Mutating an antibody against a Moraxella SH3b domain

The target was an SH3b domain-containing protein from Moraxella pluranimalium.

Target sequence: MLMPSISHARPQCYVDDPTGTPLNVRSTPNGQVIGRLKNGEPLFIIGDAIDSRGRAWLKIIYDTPNGGVEAYIYGEYYSCLDT

Starting antibody Fv, with heavy chain (HC) and light chain (LC) each numbered sequentially: VH: EVQLVESGAEVKKPGASVKVSCKASGYTFTNFKIHWVRQAPGQRLEWMGWILGFSPFAKYSQKFQDRVTITRDTSASTAYMELSSLRSEDTAIYYCARERGLEKGKISSSGGHFLAYWGQGTLVTVSS VL: QSALTQPASVSGSPGQSITISCTGTSSDVRNLLGLSWFQQHPGKAPKLMLYDVSERSSGVSSRFSGSKSGNTASLTISGLQAEDEADYYCSSITRDFVRVFGGGTKLTVL

Computed backbone of the complex, before any changes:
């Protein structure tokens, strides 16, 4: 069963890095890089986590060729639509 | 409409602490960071820190990190800033501010890390 | 010493144009990342006028425009009006993702 009500439960949020550089997508908080997201790409946020240095990470569903996986981006680089 | 309503003015003695609240309305509270900025009389604006919406994680200005604590209560849609060990130099207006949101149809061009919505300010006076 | 340098004051007559500068002086802010401009009238909260160098915030008159060249950003107000008399602050994000404000410029309309 797919994640229920993702669009219902979560407002649309997007990658927003003021430097303009692509945002690393990681398998665990501050872990191995498994991909990158560009500014303006949508984020499917499912939670948060803290790394061993106390920094906040956004937990997301990240699309890969093998399907969606749980992954992490640094928690500062997002912006959401106003309602 | 987006609104940020701060708690009322405070008068404190040196050495005390103050906790200012910022009640947010008109948006999904957990989607946006709340920043705290102060302004002493006749002085420039001074960024103190922010708190994430989706997490209790806060980031602080190096100047204030030893004395400031920023928190939030998501069930009350309220952010808080507490400043301890008050001195007369801490007499200032304390503002909360929310980042600008993105516009539908302008996602790639708009950027959202800009302080668009401000509380009315809370005057904290520190005097003996 | 502010990492974002603004003139202390600028003056102009009604109907004229004026420009307020903002220069990044330290390595942390010289690129002017997240550059924005705020207007503040006495006793009021700051109002975001321009963001991302030149984008006008909602409801801001087209008389306000912004630009950047090298390490210096400029706010230009055309058709100056008495209500434009206020303090103006530029703001930028450091390399450590910390927000910084300039020292402010007092605009007087004569």
């Amino acid at each position: 069963m797919l994640m229920p009500s993702i669009s219902h439960a979560r407002p649309q949020c997007y990658v927003d890095d003021p430097t303009g550089t692509p945002l690393n997508v990681r398998s665990t908080p501050n872990g191995q890089v498994i991909g990158r997201l560009k500014n303006g790409e949508p984020l499917f946020i499912i939670g948060d986590a803290i790394d061993s240095r106390g920094r906040a990470w956004l937990k997301i569903i990240y699309d890969t060729p093998n399907g969606g996986v749980e992954a992490y981006i640094y928690g500062e680089y997002y912006s959401c639509l106003d309602t | 409409e987006v609104q940020l309503v701060e708690s009322g003015a405070e008068v404190k003695k040196p050495g005390a602490s103050v906790k200012v609240s910022c009640k947010a309305s008109g948006y999904t509270f957990t989607n946006f960071k709340i920043h705290w900025v102060r302004q002493a009389p006749g002085q420039r604006l001074e960024w103190m820190g922010w708190i994430l919406g989706f997490s209790p994680f806060a980031k602080y200005s190096q100047k204030f990190q030893d004395r400031v604590t920023i928190t939030r209560d998501t069930s009350a849609s309220t952010a808080y800033m507490e400043l301890s060990s008050l001195r007369s130099e801490d007499t200032a207006i304390y503002y909360c501010a929310r980042e600008r949101g993105l516009e539908k149809g302008k996602i790639s061009s708009s950027g959202g890390h800009f302080l668009a919505y401000w509380g009315q300010g809370t005057l904290v006076t520190v005097s003996s | 010493q502010s990492a974002l340098t603004q003139p202390a004051s600028v003056s102009g007559s009604p109907g004229q144009s004026i420009t307020i500068s903002c220069t990044g002086t330290s390595s942390d802010v010289r690129n002017l990342l997240g550059l924005s401009w705020f207007q503040q009238h006495p006793g009021k909260a700051p109002k975001l006028m321009l963001y991302d160098v030149s984008e006008r915030s909602s409801g801001v008159s087209s008389r306000f425009s912004g630009s950047k060249s090298g390490n210096t950003a400029s706010l230009t107000i055309s058709g100056l009006q008495a209500e434009d008399e206020a303090d103006y602050y530029c703001s930028s994000i450091t390399r450590d993702f910390v927000r910084v404000f300039g020292g402010g410029t007092k605009l007087t309309v004569l």

Every structure and every statement about binding here came from computation, not experimental measurement.

The first mutant had leucine in place of HC Phe32 and lysine in place of LC Phe97, and was inferior by the score. The leucine kept contact with target Cys80 and added Asp82. The lysine formed a salt bridge with target Asp17 and a hydrogen bond with Tyr77, but gave up the ring's packing on Pro18. HC His113 also lost target Asp16, so these losses may have outweighed the new polar bonds.

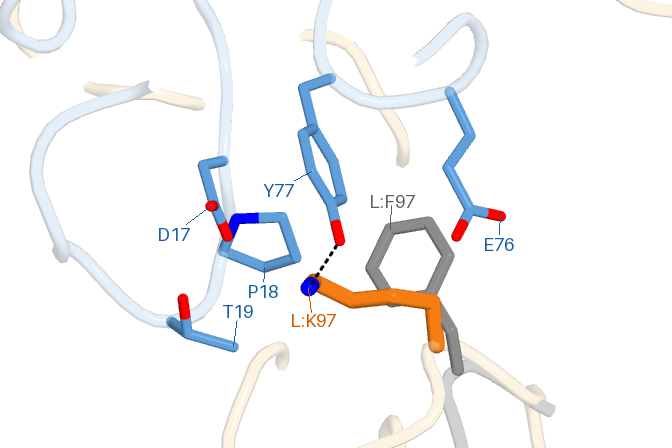
Lysine in place of LC Phe97 near target Asp17, Pro18 and Tyr77, with the old side chain gray, the new one orange and the target blue. Only one of the repeated predictions is pictured each time, with dashes for its possible hydrogen bonds; the text counts only contacts that most of the models share.

With valine in place of HC Leu102 and proline in place of HC Lys104, the modelled interaction was essentially unchanged. The shorter valine lost target Tyr14, Leu81 and a backbone bond to Asp82. Proline packed on target Tyr14 and Leu81, perhaps compensating. The starting antibody remained the working design.

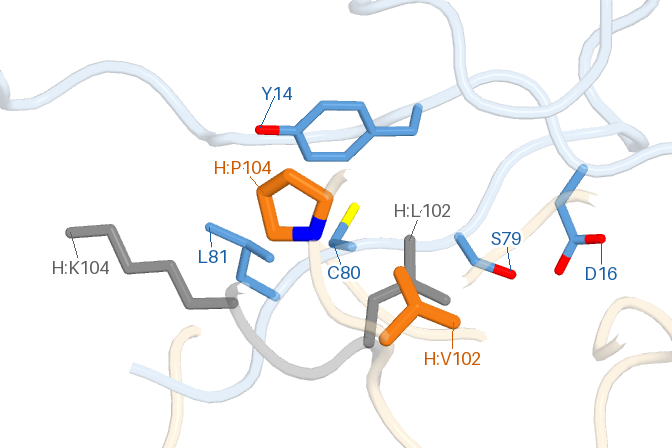
Valine in place of HC Leu102 and proline in place of HC Lys104, beside target Tyr14, Cys80 and Leu81.

Tryptophan in place of HC Phe54, with valine in place of HC Arg98, was expected to hurt greatly. No reliable pose emerged. The phenylalanine had nestled among target Asp48, Leu58, Gly75 and Tyr78, where a larger ring might not fit, and valine could not reproduce the arginine's salt bridge to target Asp82.

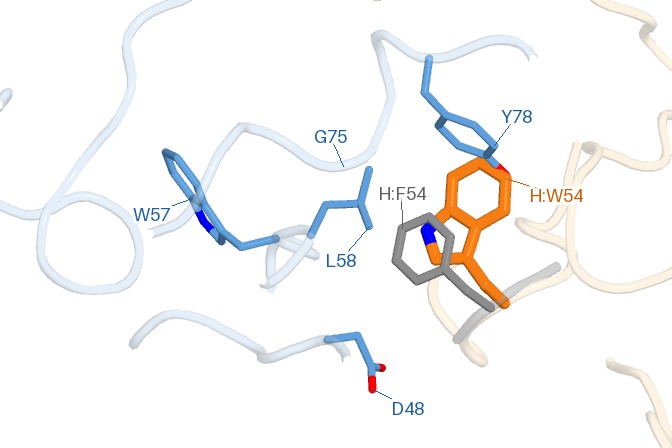
Tryptophan in place of HC Phe54, overlaid on the earlier pose near target Leu58, Gly75 and Tyr78.

The predicted effect of arginine in place of HC Gly101 and alanine in place of LC Leu33 was strongly negative. The model could not place this antibody with confidence. The glycine backbone had bonded to target Asp82, an arrangement a long side chain could disturb, whereas the leucine had only grazed target Pro18 and Thr19.

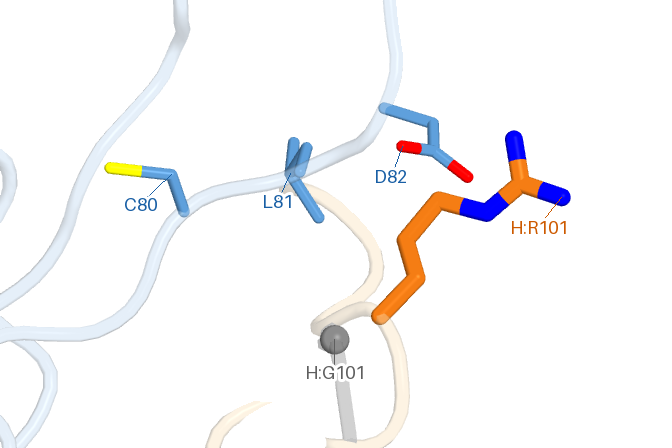
Arginine in place of HC Gly101, with target Cys80, Leu81 and Asp82.

Tryptophan in place of HC Leu52 and histidine in place of LC Phe97 made the modelled interaction weaker. Leucine had packed only on target Gly75, while tryptophan also reached Asp48, Ala56, Trp57 and Leu58 and bonded to the Gly75 backbone. Histidine kept the phenylalanine's partners. These broader contacts did not explain the decline.

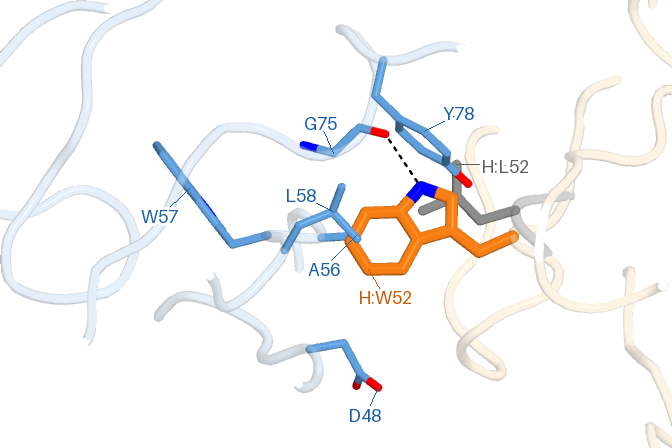
Tryptophan in place of HC Leu52, among target Ala56, Trp57, Leu58 and Gly75.

A mutant with arginine in place of HC Lys104 and asparagine in place of LC Phe97 was superior by the score. Arginine, like lysine, barely reached the target. Asparagine gave up packing on target Pro18 and Glu76, but stayed against Tyr77 and hydrogen-bonded to the Glu76 backbone. A small amide plausibly suited this polar edge, although neither mutation was tested alone. Both entered the working design.

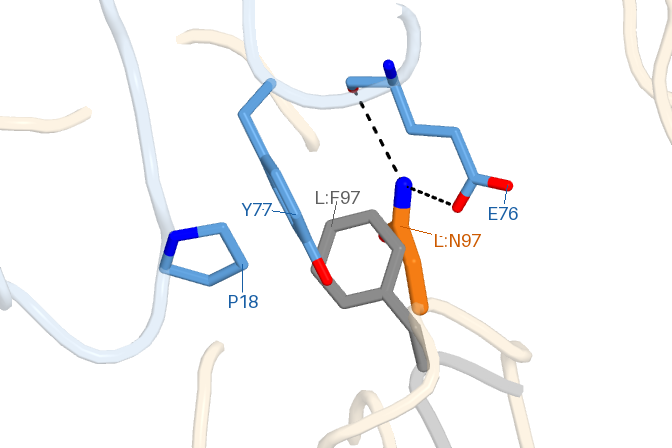
Asparagine in place of LC Phe97, near target Pro18, Glu76 and Tyr77.

With tryptophan in place of HC Lys33 and leucine in place of LC Arg95, the modelled interaction became much weaker. No dependable complex was predicted. The lysine had bonded to the backbone of target Glu76 and Tyr78, and the arginine's backbone to target Tyr77. A rigid ring may have crowded that site, and both mutations removed positive charge facing an acidic target.

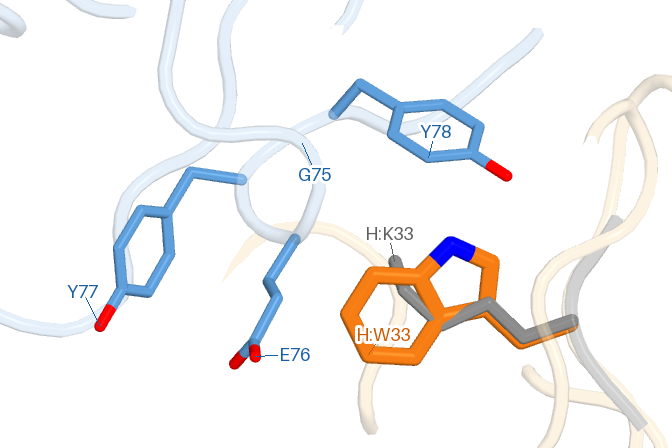
Tryptophan in place of HC Lys33, overlaid on the earlier pose beside target Glu76, Tyr77 and Tyr78.

Tyrosine in place of HC Phe57 was expected to help. The ring still lay on target Arg55 and Ala56 and now reached Glu76, while HC Phe54 gained target Gly75 and some neighbouring contacts faded. Because this mutation came alone, the gain could be assigned to it, perhaps because a hydroxyl suited the charged surroundings. It joined the working design.

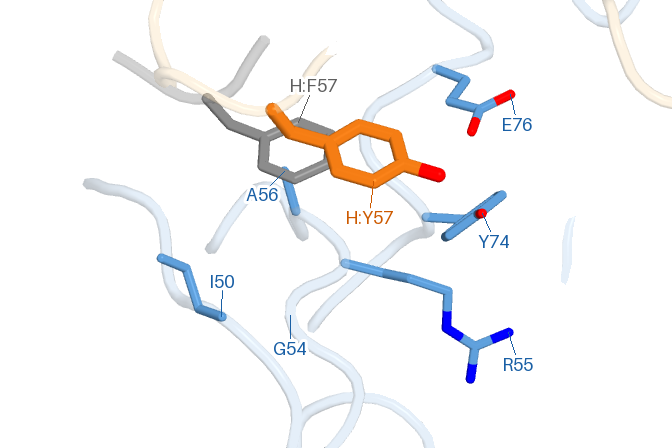
Tyrosine in place of HC Phe57, near target Arg55, Ala56 and Glu76.

Asparagine in place of HC Ser55 and glycine in place of LC Asn97 gave a mutant far inferior by the score. The new asparagine bonded to target Asp48, where serine had only brushed Ala56. Glycine, however, lost the packing on target Tyr77 and the hydrogen bond to Glu76, which seemed the likelier cost.

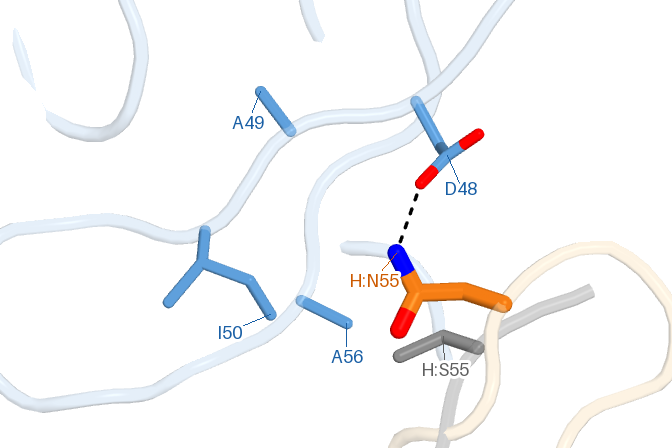
Asparagine in place of HC Ser55, near target Asp48 and Ala56.

For arginine in place of HC Asn31 and phenylalanine in place of LC Asn97, the predicted effect was negative. Arginine added packing on target Gln12 and Cys13 but lost a backbone bond to Tyr78. The restored phenylalanine regained target Pro18 without bonding to Glu76, again suggesting that asparagine fitted better. HC Phe54 also lost target Asp48 and Gly75.

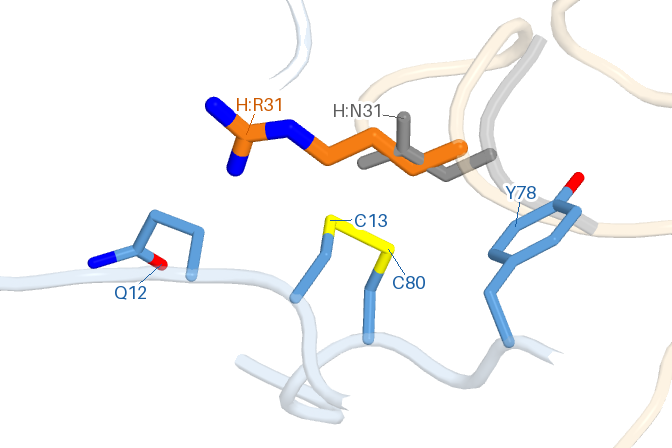
Arginine in place of HC Asn31, with target Gln12, Cys13, Tyr78 and Cys80.

Alanine in place of HC Ser108 and leucine in place of HC Tyr117 left the score about level. Serine had scarcely met target Gly40, tyrosine had hydrogen-bonded to target Asp82, and neither replacement held a lasting contact. The tyrosine's bond thus appeared dispensable, unless shifts elsewhere offset its loss. Neither mutation was kept.

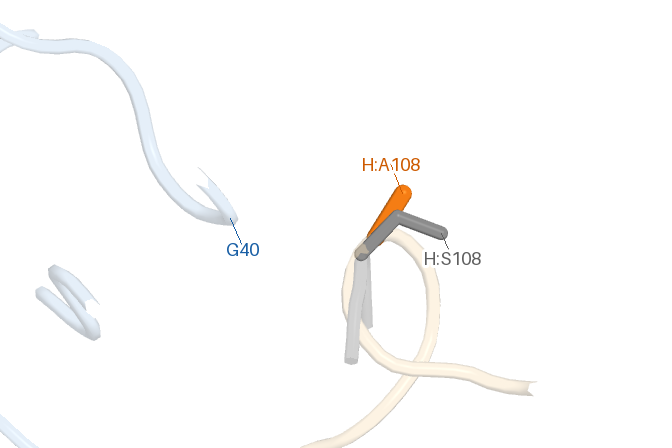
Alanine in place of HC Ser108, near target Gly40.

Leucine in place of HC Phe54, with glutamate in place of HC Tyr117, was expected to hurt substantially. Leucine kept target Leu58 and Tyr78 and added Ile45, but lost Asp48, Ala56 and Gly75. Glutamate lost the bond to target Asp82 and might have been repelled by it. HC Leu102 also lost its hold on target Cys80 and Leu81.

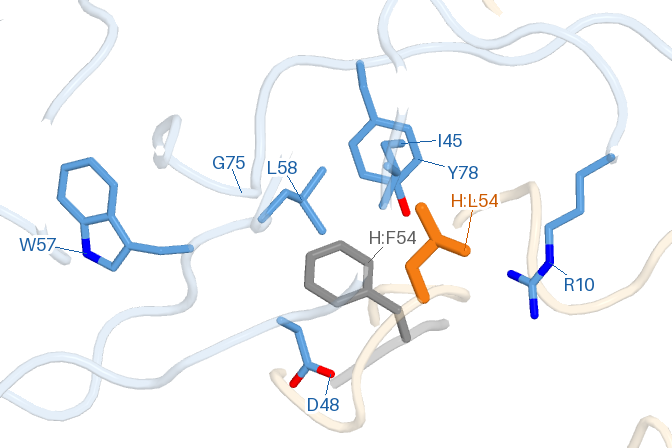
Leucine in place of HC Phe54, among target Ile45, Asp48, Leu58 and Tyr78.

Threonine in place of both HC Gly53 and HC Glu103 made the modelled interaction stronger. As before, HC position 53 had no stable target contact and HC position 103 only skimmed target Leu81, so the effect was probably indirect. HC Tyr117 gained packing on target Asp82, and HC Arg104 no longer sat near the like-charged target Arg10. Removing an acid may also have helped. Both threonines entered the working design, even though HC Tyr57 lost target Glu76.

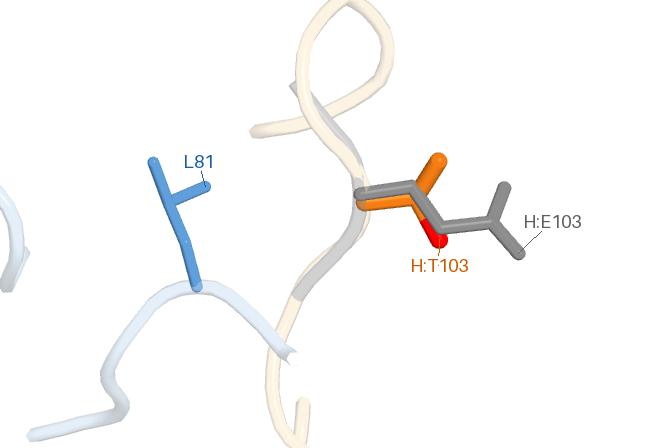
Threonine in place of HC Glu103, beside target Leu81.

Arginine in place of HC Lys33 had a negative predicted effect. Lysine had packed on target Glu76 and bonded to its backbone, whereas arginine bonded to the Tyr78 backbone instead. HC Tyr57 gained a bond to target Glu76, but HC Phe54 lost target Gly75. With charge preserved and no other mutation, side-chain shape seemed to matter here.

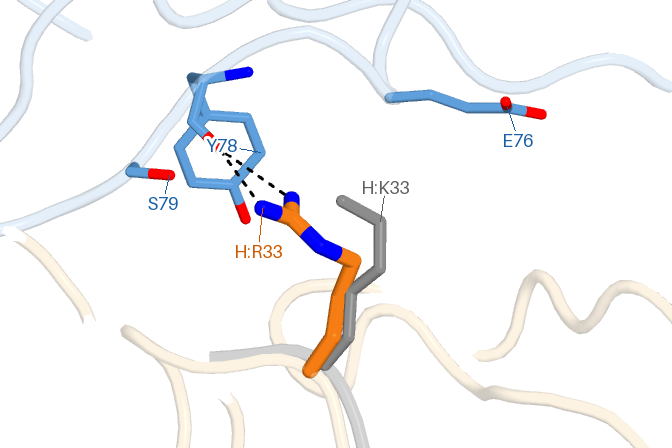
Arginine in place of HC Lys33, near target Glu76, Tyr78 and Ser79.

A mutant with serine in place of HC Lys59 and phenylalanine in place of HC Arg104 was markedly inferior by the score. Phenylalanine packed on target Leu81 just as arginine had. Serine, short and neutral, could not maintain the salt bridge to target Glu76, the more probable cause, though HC His113 also lost its bond to target Asp16.

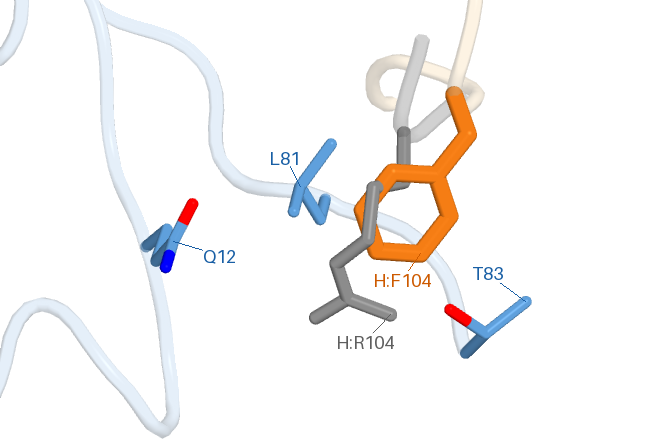
Phenylalanine in place of HC Arg104, with target Gln12, Leu81 and Thr83.

The best design overall carried HC Thr53, Tyr57, Thr103 and Arg104, together with LC Asn97. It was far superior to the start by the score, and its interface was predicted with confidence.

Final sequence: VH: EVQLVESGAEVKKPGASVKVSCKASGYTFTNFKIHWVRQAPGQRLEWMGWILTFSPYAKYSQKFQDRVTITRDTSASTAYMELSSLRSEDTAIYYCARERGLTRGKISSSGGHFLAYWGQGTLVTVSS VL: QSALTQPASVSGSPGQSITISCTGTSSDVRNLLGLSWFQQHPGKAPKLMLYDVSERSSGVSSRFSGSKSGNTASLTISGLQAEDEADYYCSSITRDNVRVFGGGTKLTVL

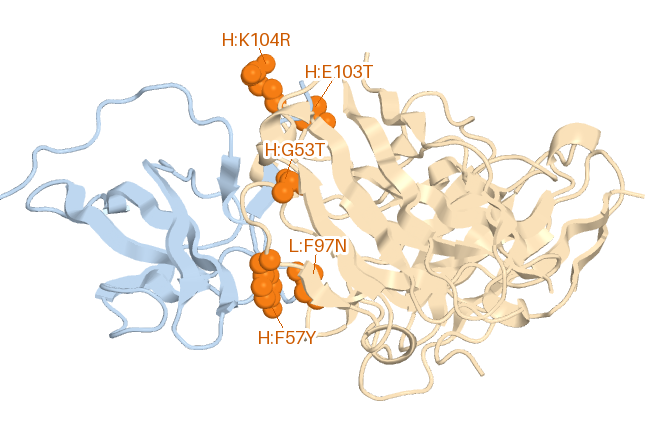
The final complex, with the target pale blue, the antibody pale orange and side chains differing from the start as orange spheres.

The predictions favored surrounding target Glu76 with well-fitted partners: lysine at HC 33 against its backbone, lysine at HC 59 for a salt bridge, and a small amide at LC 97 that also rested on target Tyr77. They favored phenylalanine at HC 54 against target Leu58, Gly75 and Tyr78, and tyrosine at HC 57 over target Arg55 and Ala56. Along target Ser79 to Asp82, the best design retained hydrophobic packing and backbone bonds from HC Leu102 and a salt bridge from HC Arg98, while HC His113 held target Asp16.

The predictions argued against enlarging HC 33, 52 or 101, resizing the side chain at HC 54, removing the positive charges facing target Glu76 and Asp82, or placing an acid near target Asp82. Most of these lessons rested on paired mutations, so only the preferences for HC Tyr57 over phenylalanine and HC Lys33 over arginine were isolated.